Minibinder designs against the SocA-like Panacea domain protein

The target was the antitoxin SocA-like Panacea domain-containing protein from Eubacteriales.

Target sequence: MNSSMDIAKYVVDYCTRCGKPITNLQLQKILYYVQLNFIRVFAELAFPENIQAWQYGPVVPNVYEWFSSYGPTKICNLYENVTNMFSAEEEKLIKRVINACTSITPWELVEKSHRPGSPWSKVYNGTKVDIPIEYIREYACAK

Starting binder: GDDDEEEEEELKELYIQIKMQADFIVDKYKRLMKAIKAGKAGSKEAKKLAKFIIKLIKILIKMIKDFIKKLKQ

Folding the sequences together gives this model.
Amino acid sequence: MNSSMDIAKYVVDYCTRCGKPITNLQLQKILYYVQLNFIRVFAELAFPENIQAWQYGPVVPNVYEWFSSYGPTKICNLYENVTNMFSAEEEKLIKRVINACTSITPWELVEKSHRPGSPWSKVYNGTKVDIPIEYIREYACAK
Amino acid sequence: GDDDEEEEEELKELYIQIKMQADFIVDKYKRLMKAIKAGKAGSKEAKKLAKFIIKLIKILIKMIKDFIKKLKQ
Repeated sequence: MNSSMDIAKYVVDYCTRCGKPITNLQLQKILYYVQLNFIRVFAELAFPENIQAWQYGPVVPNVYEWFSSYGPTKICNLYENVTNMFSAEEEKLIKRVINACTSITPWELVEKSHRPGSPWSKVYNGTKVDIPIEYIREYACAK
Repeated sequence: GDDDEEEEEELKELYIQIKMQADFIVDKYKRLMKAIKAGKAGSKEAKKLAKFIIKLIKILIKMIKDFIKKLKQ
């Protein structure tokens, strides 16, 4: 099982190579949807680290901190050997999630993560709290 | 039209990121204050955290300046 940072490096590298680098905000939403889709498609977690409910939706705190020095800027980085961490099927799924998330605005991604019944909506109380993994599993498998 | 809509969405994203940056700085500040209250103000960890907070504040100031500049465009 890869770490959340391994997934993040893959995503950043892919988006950079495609000439469409992303922000830290976009990266956080992509990680959340990668986790959901790994559970839905493979019945496995993409990464073991917790996802938290923040004011603007789900965040993986260690990844957010790692890229926090970029502020609002696009993360333009290339990483070696990121593709050999995933099977062809896993890589295809990650790319599909990236493309779906980058085809809508970051504000729309935030709103999607806030919808009634979402894991975020079940736990957010005005403070940063862990989203129980069972809520993420239930949501992933419901549709 | 489409360019105006794209510029508005960029402002919305920058606003969200300013708020997230500010909130993240507050979290780090609270952690630093906790270390100070525990008598660890001079520790290597507390000093590194203080330097990190200063770096984040400088970035936040730049983000706010960029936001103001974009509002005037």

Nothing was measured in the lab: structures were predicted by a model, whose score for the interface decided each outcome.

Design 1 made the binder replacements Gln17→Asn in helix 1 and Phe52→Tyr in helix 2, and was far inferior to the start by the score. Gln17 had rested against target Leu25 and Pro72, and Phe52 against target Glu65. The shorter asparagine may not reach its partners, but the binder could not be placed reliably enough to tell.

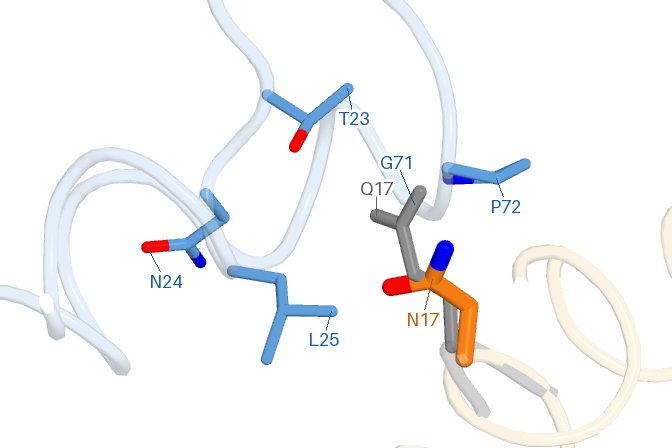
Gln17→Asn near target Leu25 and Pro72, with the old side chain gray, the new one orange and target residues blue. These views use one predicted model apiece and draw its polar contacts as dashes; the discussion ignores those that don't recur across predictions.

Design 2 combined Leu14→Ile and Phe24→Ile in helix 1 with Ile59→Glu in helix 2, for a large predicted loss. The original residues had covered target Pro72, Tyr64, Glu65, Ser68 and Ser69, and no dependable binding arrangement remained. Removing an aromatic ring or putting charge into a packed position could each have been costly.

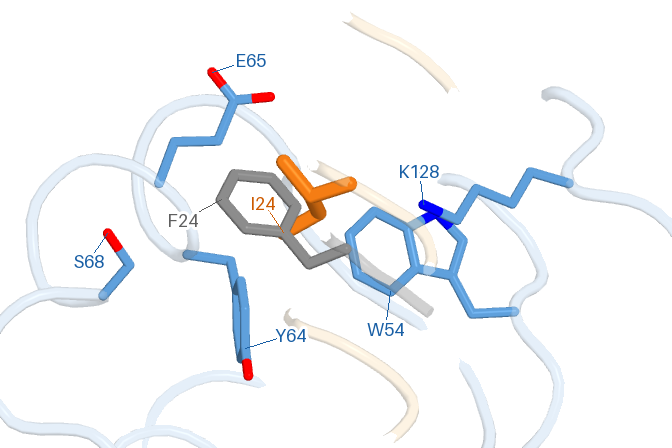
Phe24→Ile beside target Tyr64, Glu65 and Ser68.

Design 3, with Phe52→His and Lys55→Arg in helix 2, was predicted to diminish binding. Histidine exchanged packing against target Glu65 for a hydrogen bond to target Ser68, while arginine only grazed target Ser69, which lysine had hydrogen-bonded. The new bond apparently did not repay these losses.

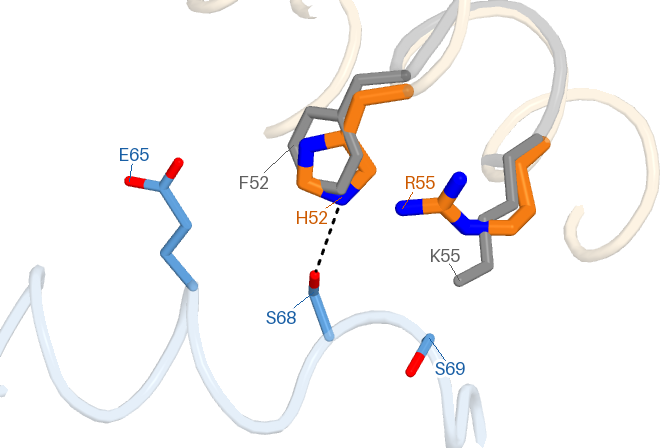
Phe52→His and Lys55→Arg with target Glu65, Ser68 and Ser69.

Design 4 put Glu13→Ala, Met20→Gln and Phe24→Tyr into helix 1 and gave a large predicted loss. Met20 had nestled among target Leu25, Trp54, Tyr56 and Tyr64, whereas glutamine kept only Tyr56, suggesting that a polar amide suited this hydrophobic patch poorly. Tyr24 lacked the contact with target Ser68, and the hydrogen bonds from binder Glu13 and Lys55 to target Thr23 and Ser69 disappeared.

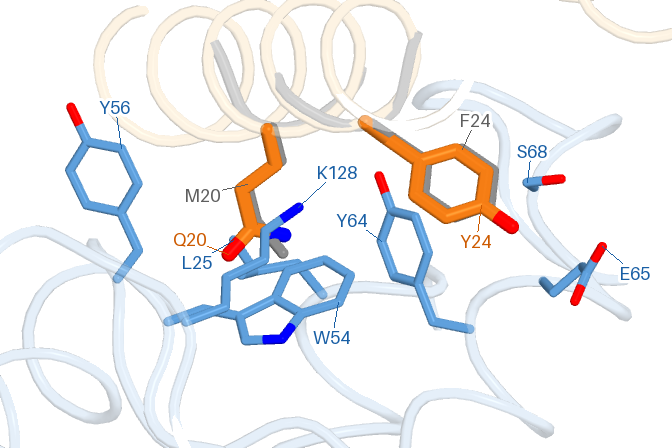
Phe24→Tyr and Met20→Gln among target Leu25, Trp54, Tyr56 and Tyr64.

Design 5 carried Glu9→Gln and Lys28→Tyr in helix 1, plus Lys55→Phe. By the score it was far inferior, and its placement was uncertain. Glu9 had touched target Thr105. Tyrosine cannot reproduce the salt bridge from Lys28 to target Glu65, nor phenylalanine the hydrogen bond from Lys55 to target Ser69, which may explain the drop.

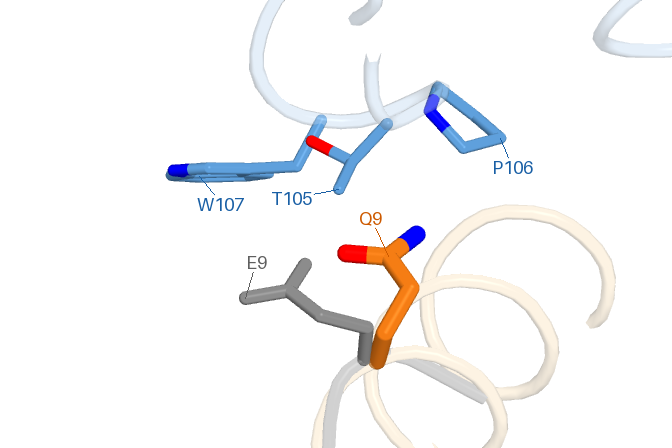
Glu9→Gln near target Thr105, Pro106 and Trp107.

Design 6 introduced Ile16→Tyr and Gln17→Tyr in helix 1 and Met63→Phe in helix 2, and the result was a predicted loss. Both tyrosines gave up target Leu25, and position 63 traded target Gly71 for Thr73. Binder Lys19 and Gln21 gained hydrogen bonds, while Lys55 lost its own. The rings may have been too bulky to settle around target Leu25.

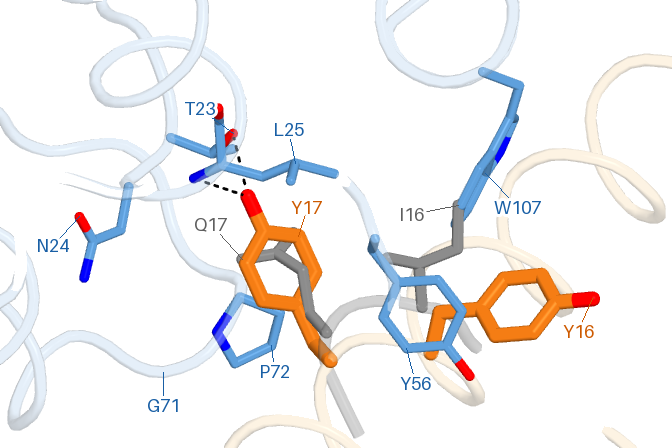
Gln17→Tyr and Ile16→Tyr with target Leu25, Tyr56, Pro72 and Trp107.

In design 7, Glu13→Asp, Ile16→Met and Lys28→His were predicted to diminish binding sharply. Methionine kept the isoleucine's partners and added target Pro106 and Val110. However, Asp13 made no hydrogen bond to target Thr23, His28 no salt bridge to target Glu65, and helix 2 loosened at target Ser69 and Gly71. Wider packing at one position did not appear to compensate.

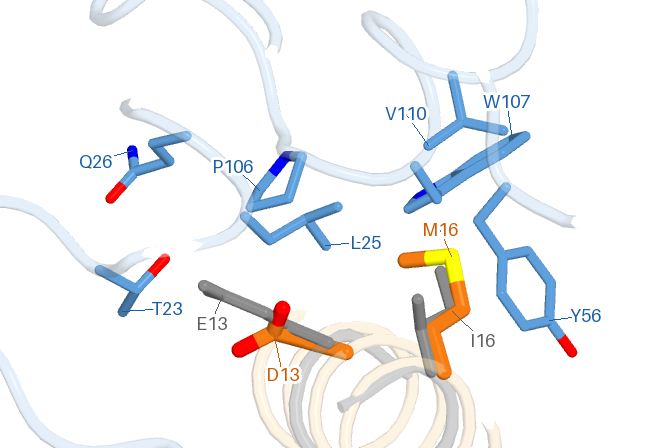
Ile16→Met and Glu13→Asp near target Thr23, Pro106, Trp107 and Val110.

Design 8 joined Tyr15→Gln and Asp27→Pro in helix 1 to Phe52→Glu. It was a large predicted loss, with no trustworthy model of the complex. Tyr15 had only brushed target Tyr56, but Asp27 had formed a salt bridge with target Lys128. Proline removes that charge and tends to break helices, while Glu52 may have repelled target Glu65.

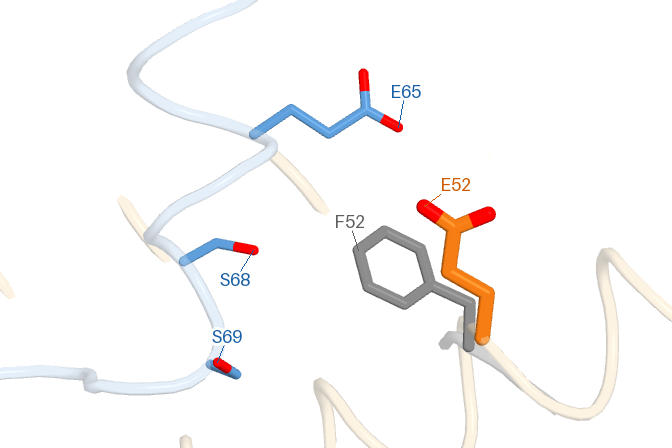
Phe52→Glu beside target Glu65, Ser68 and Ser69.

Design 9 paired Glu9→Asn with Glu13→Thr and was superior by the score, succeeding the start as the current lead. Asn9 drew back from target Thr105, and Thr13 stayed against target Pro106 without the hydrogen bond to Thr23. That bond was therefore dispensable here, although the contacts did not explain the gain.

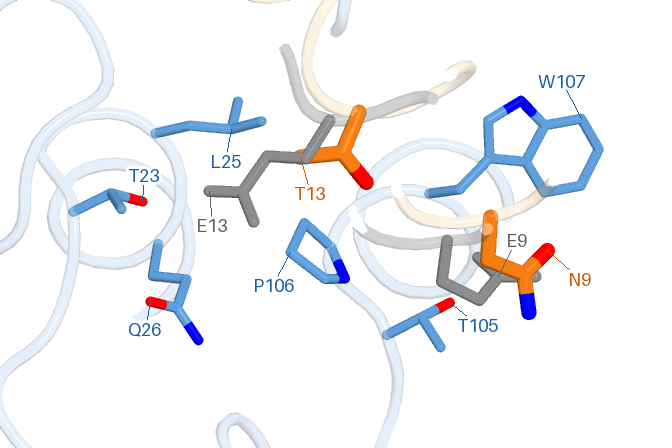
Glu13→Thr and Glu9→Asn with target Thr23, Thr105 and Pro106.

Design 10 added Leu14→Ile, Phe24→Trp and Lys28→Gly to the current lead, at a large predicted loss. Ile14 left target Pro72, and tryptophan reached target Trp54 but gave up Ser68. Glycine, which also tends to weaken helices, removed the salt bridge to target Glu65. Binder Arg31 took up that pairing without rescuing the design.

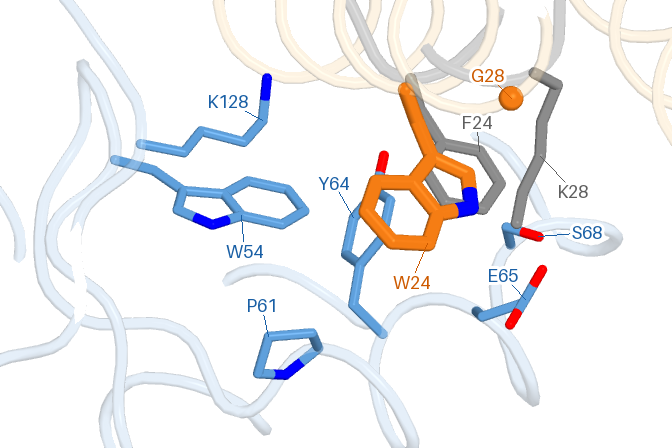
Phe24→Trp and Lys28→Gly near target Trp54, Tyr64 and Glu65.

Design 11 made Phe24→Arg along with Leu56→Val and Ile59→Val in helix 2, and scored as far inferior to the current lead. The model found no convincing way to seat it. Arginine put a charge where a ring had met target Tyr64, and the smaller valines may have fallen short of target Ser68 and Ser69.

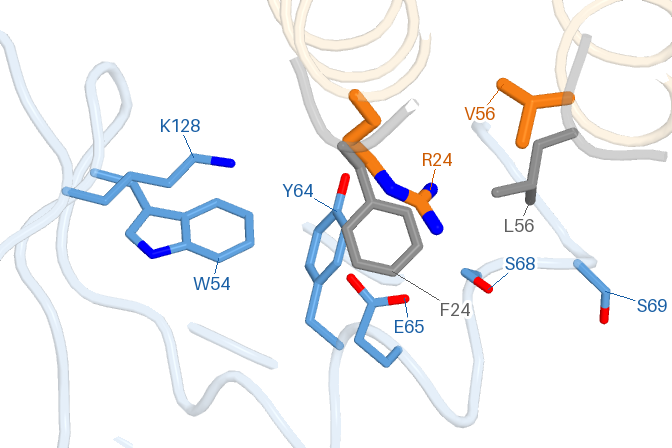
Phe24→Arg and Leu56→Val with target Tyr64, Ser68 and Ser69.

Design 12 contained Lys12→Arg and Arg31→Glu in helix 1 and Ala41→Gly in the connecting loop. It was predicted to boost binding and became the current lead. Arg12 lay against target Trp107 as lysine had, and its flat, charged group may suit that ring better. Positions 31 and 41 had no lasting target contact before or after, while binder Gln21 gained a backbone hydrogen bond with target Tyr64. No single replacement could be credited.

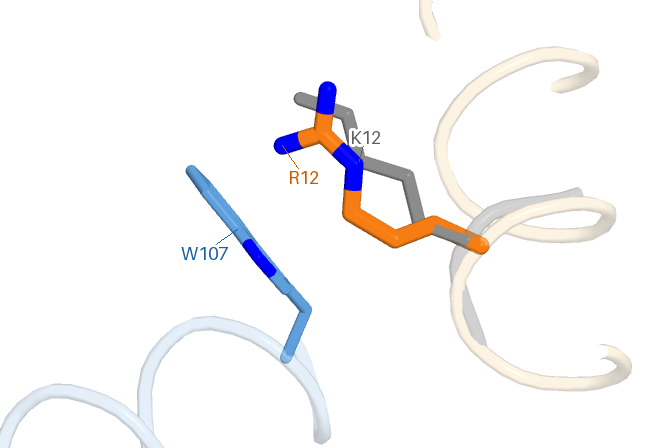
Lys12→Arg beside target Trp107.

Design 13, with Phe24→Leu, Lys28→Ile and Phe52→Leu, was predicted to diminish binding greatly. All three original residues had pressed against target Glu65, Lys28 with a salt bridge. Afterwards Leu24 met only target Tyr64, and the other two hardly reached Glu65. Contacts made by binder Gln17, Gln21 and Asp27 also lapsed, suggesting that this cluster helped seat helix 1.

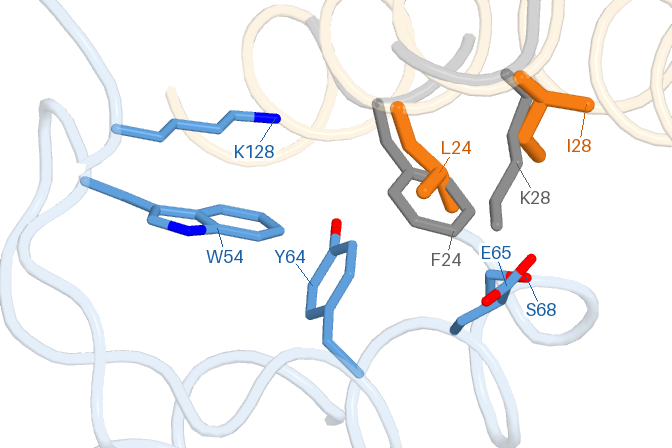
Phe24→Leu and Lys28→Ile near target Tyr64, Glu65 and Ser68.

Design 14 combined Arg12→Tyr and Lys19→Glu in helix 1 with Ile59→Leu, and was inferior by the score. Tyr12 kept target Trp107, Glu19 added hydrogen bonds to target Gln55 and Tyr56, and Leu59 added target Gly71. Binder Asp23 gained a salt bridge to target Lys128, while binder Gln21 lost its backbone bond. These mostly richer contacts left the result unexplained.

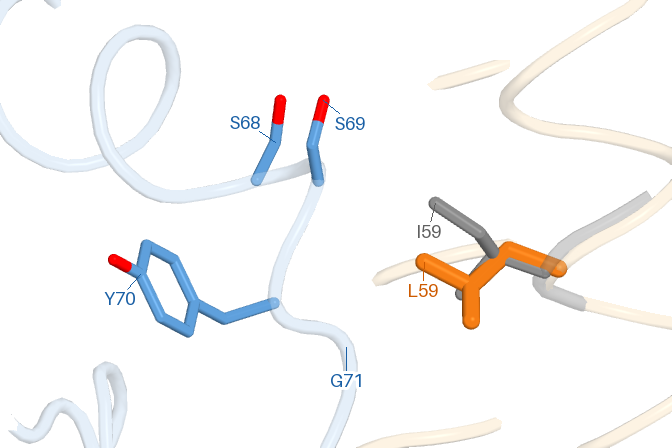
Ile59→Leu beside target Ser69 and Gly71.

In design 15, Leu14→Glu, Met20→Glu and Phe24→Leu brought a predicted loss. Position 14 let go of target Pro72, position 20 of target Leu25, and position 24 of target Glu65 and Ser68. Carboxylates are costly to shield from water, so they probably matched these nonpolar sites poorly.

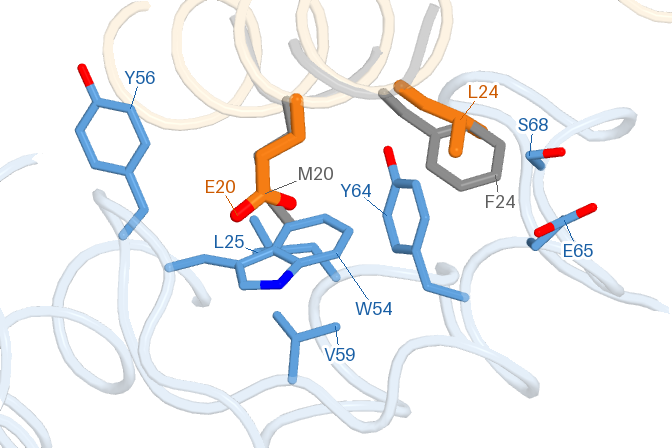
Met20→Glu and Phe24→Leu among target Leu25, Trp54, Tyr56 and Tyr64.

Design 16 made Phe24→Glu and Asp27→Glu. The predicted loss was large, and the binder's position was unresolved. Glu27 retained the charge that had paired with target Lys128, so the likelier cause was Glu24, which swapped a ring for a negative charge beside target Glu65.

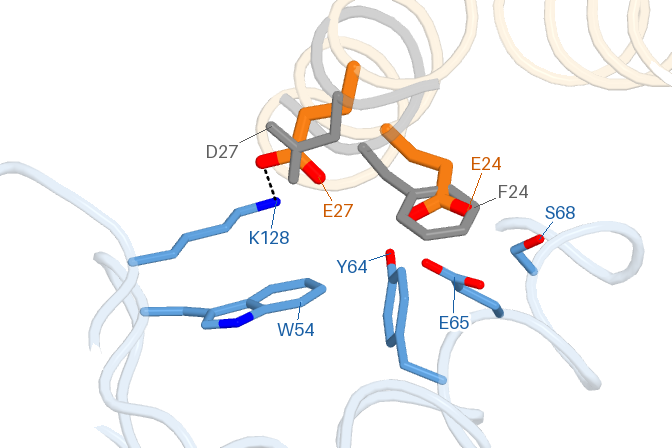
Phe24→Glu and Asp27→Glu with target Tyr64, Glu65 and Lys128.

Design 17, with Gly1→Asn at the binder's N terminus and Lys19→His, was about level with the current lead and was not kept. Position 1 made no steady contact either way, and histidine leaned on target Tyr56 as lysine had. Binder Gln21 lost its backbone bond, suggesting that this bond mattered little alone.

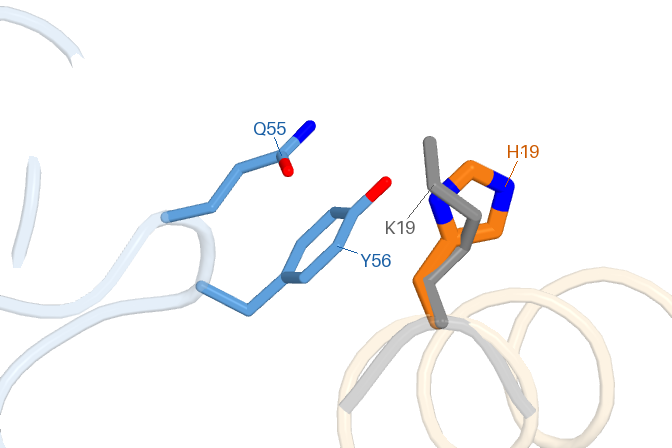
Lys19→His beside target Gln55 and Tyr56.

Design 18 paired Gln21→Leu in helix 1 with Lys70→Ile in helix 2 and was predicted to diminish binding. Leu21 preserved the backbone hydrogen bond with target Tyr64, and position 70 had no stable target contact in either form, so the contacts offered no explanation.

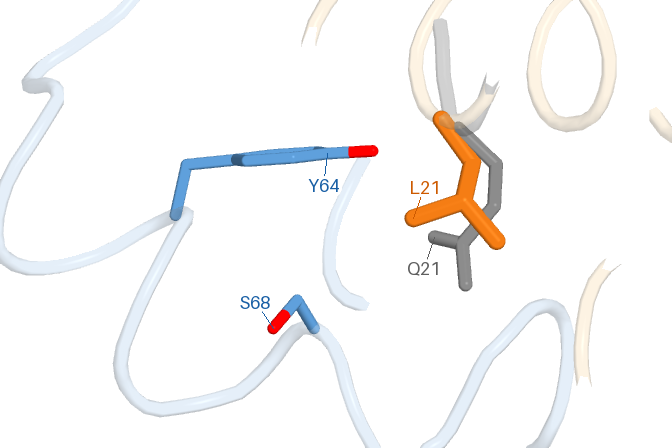
Gln21→Leu near target Tyr64 and Ser68.

Design 12 was the best overall, far superior to the start by the score and with a confidently predicted interface. It carried Glu9→Asn, Lys12→Arg, Glu13→Thr, Arg31→Glu and Ala41→Gly.

Final binder: GDDDEEEENELRTLYIQIKMQADFIVDKYKELMKAIKAGKGGSKEAKKLAKFIIKLIKILIKMIKDFIKKLKQ

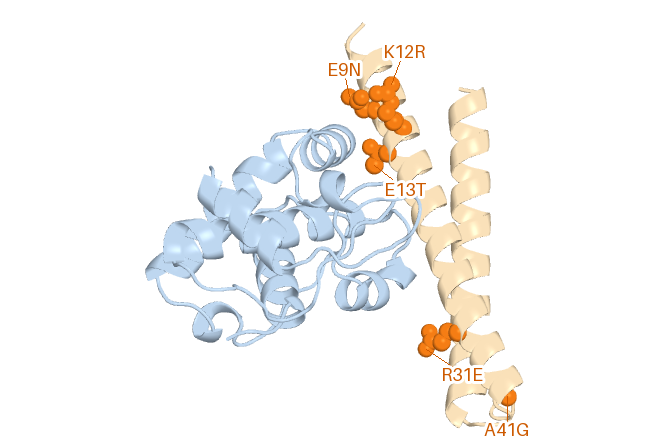
The final complex, with the target pale blue, the binder pale orange and side chains that differ from the start as orange spheres.

The predictions favored a binder with nonpolar Ile16 and Met20 on the patch formed by target Leu25, Trp54, Tyr56, Tyr64 and Trp107, flanked by Leu14 and Gln17 at target Pro72. They favored phenylalanine at binder position 24, against target Tyr64, Glu65 and Ser68; every design that replaced it was inferior, though always with other replacements present. Complementary charges were retained in binder Asp27 and Lys28, facing target Lys128 and Glu65. In helix 2, the preferred set was aromatic Phe52 at target Glu65, hydrogen-bonding Lys55 at target Ser69, and nonpolar Leu56, Ile59 and Met63 along target Ser68 to Pro72.

The predicted gains came with changes outside this core, including small neutral residues at binder positions 9 and 13 and arginine at 12. As far as grouped replacements can show, the predictions favored avoiding polar residues at 20, charges at 24, bulky rings at 16 and 17, proline or glycine within helix 1, and loss of the lysine at 28 or 55.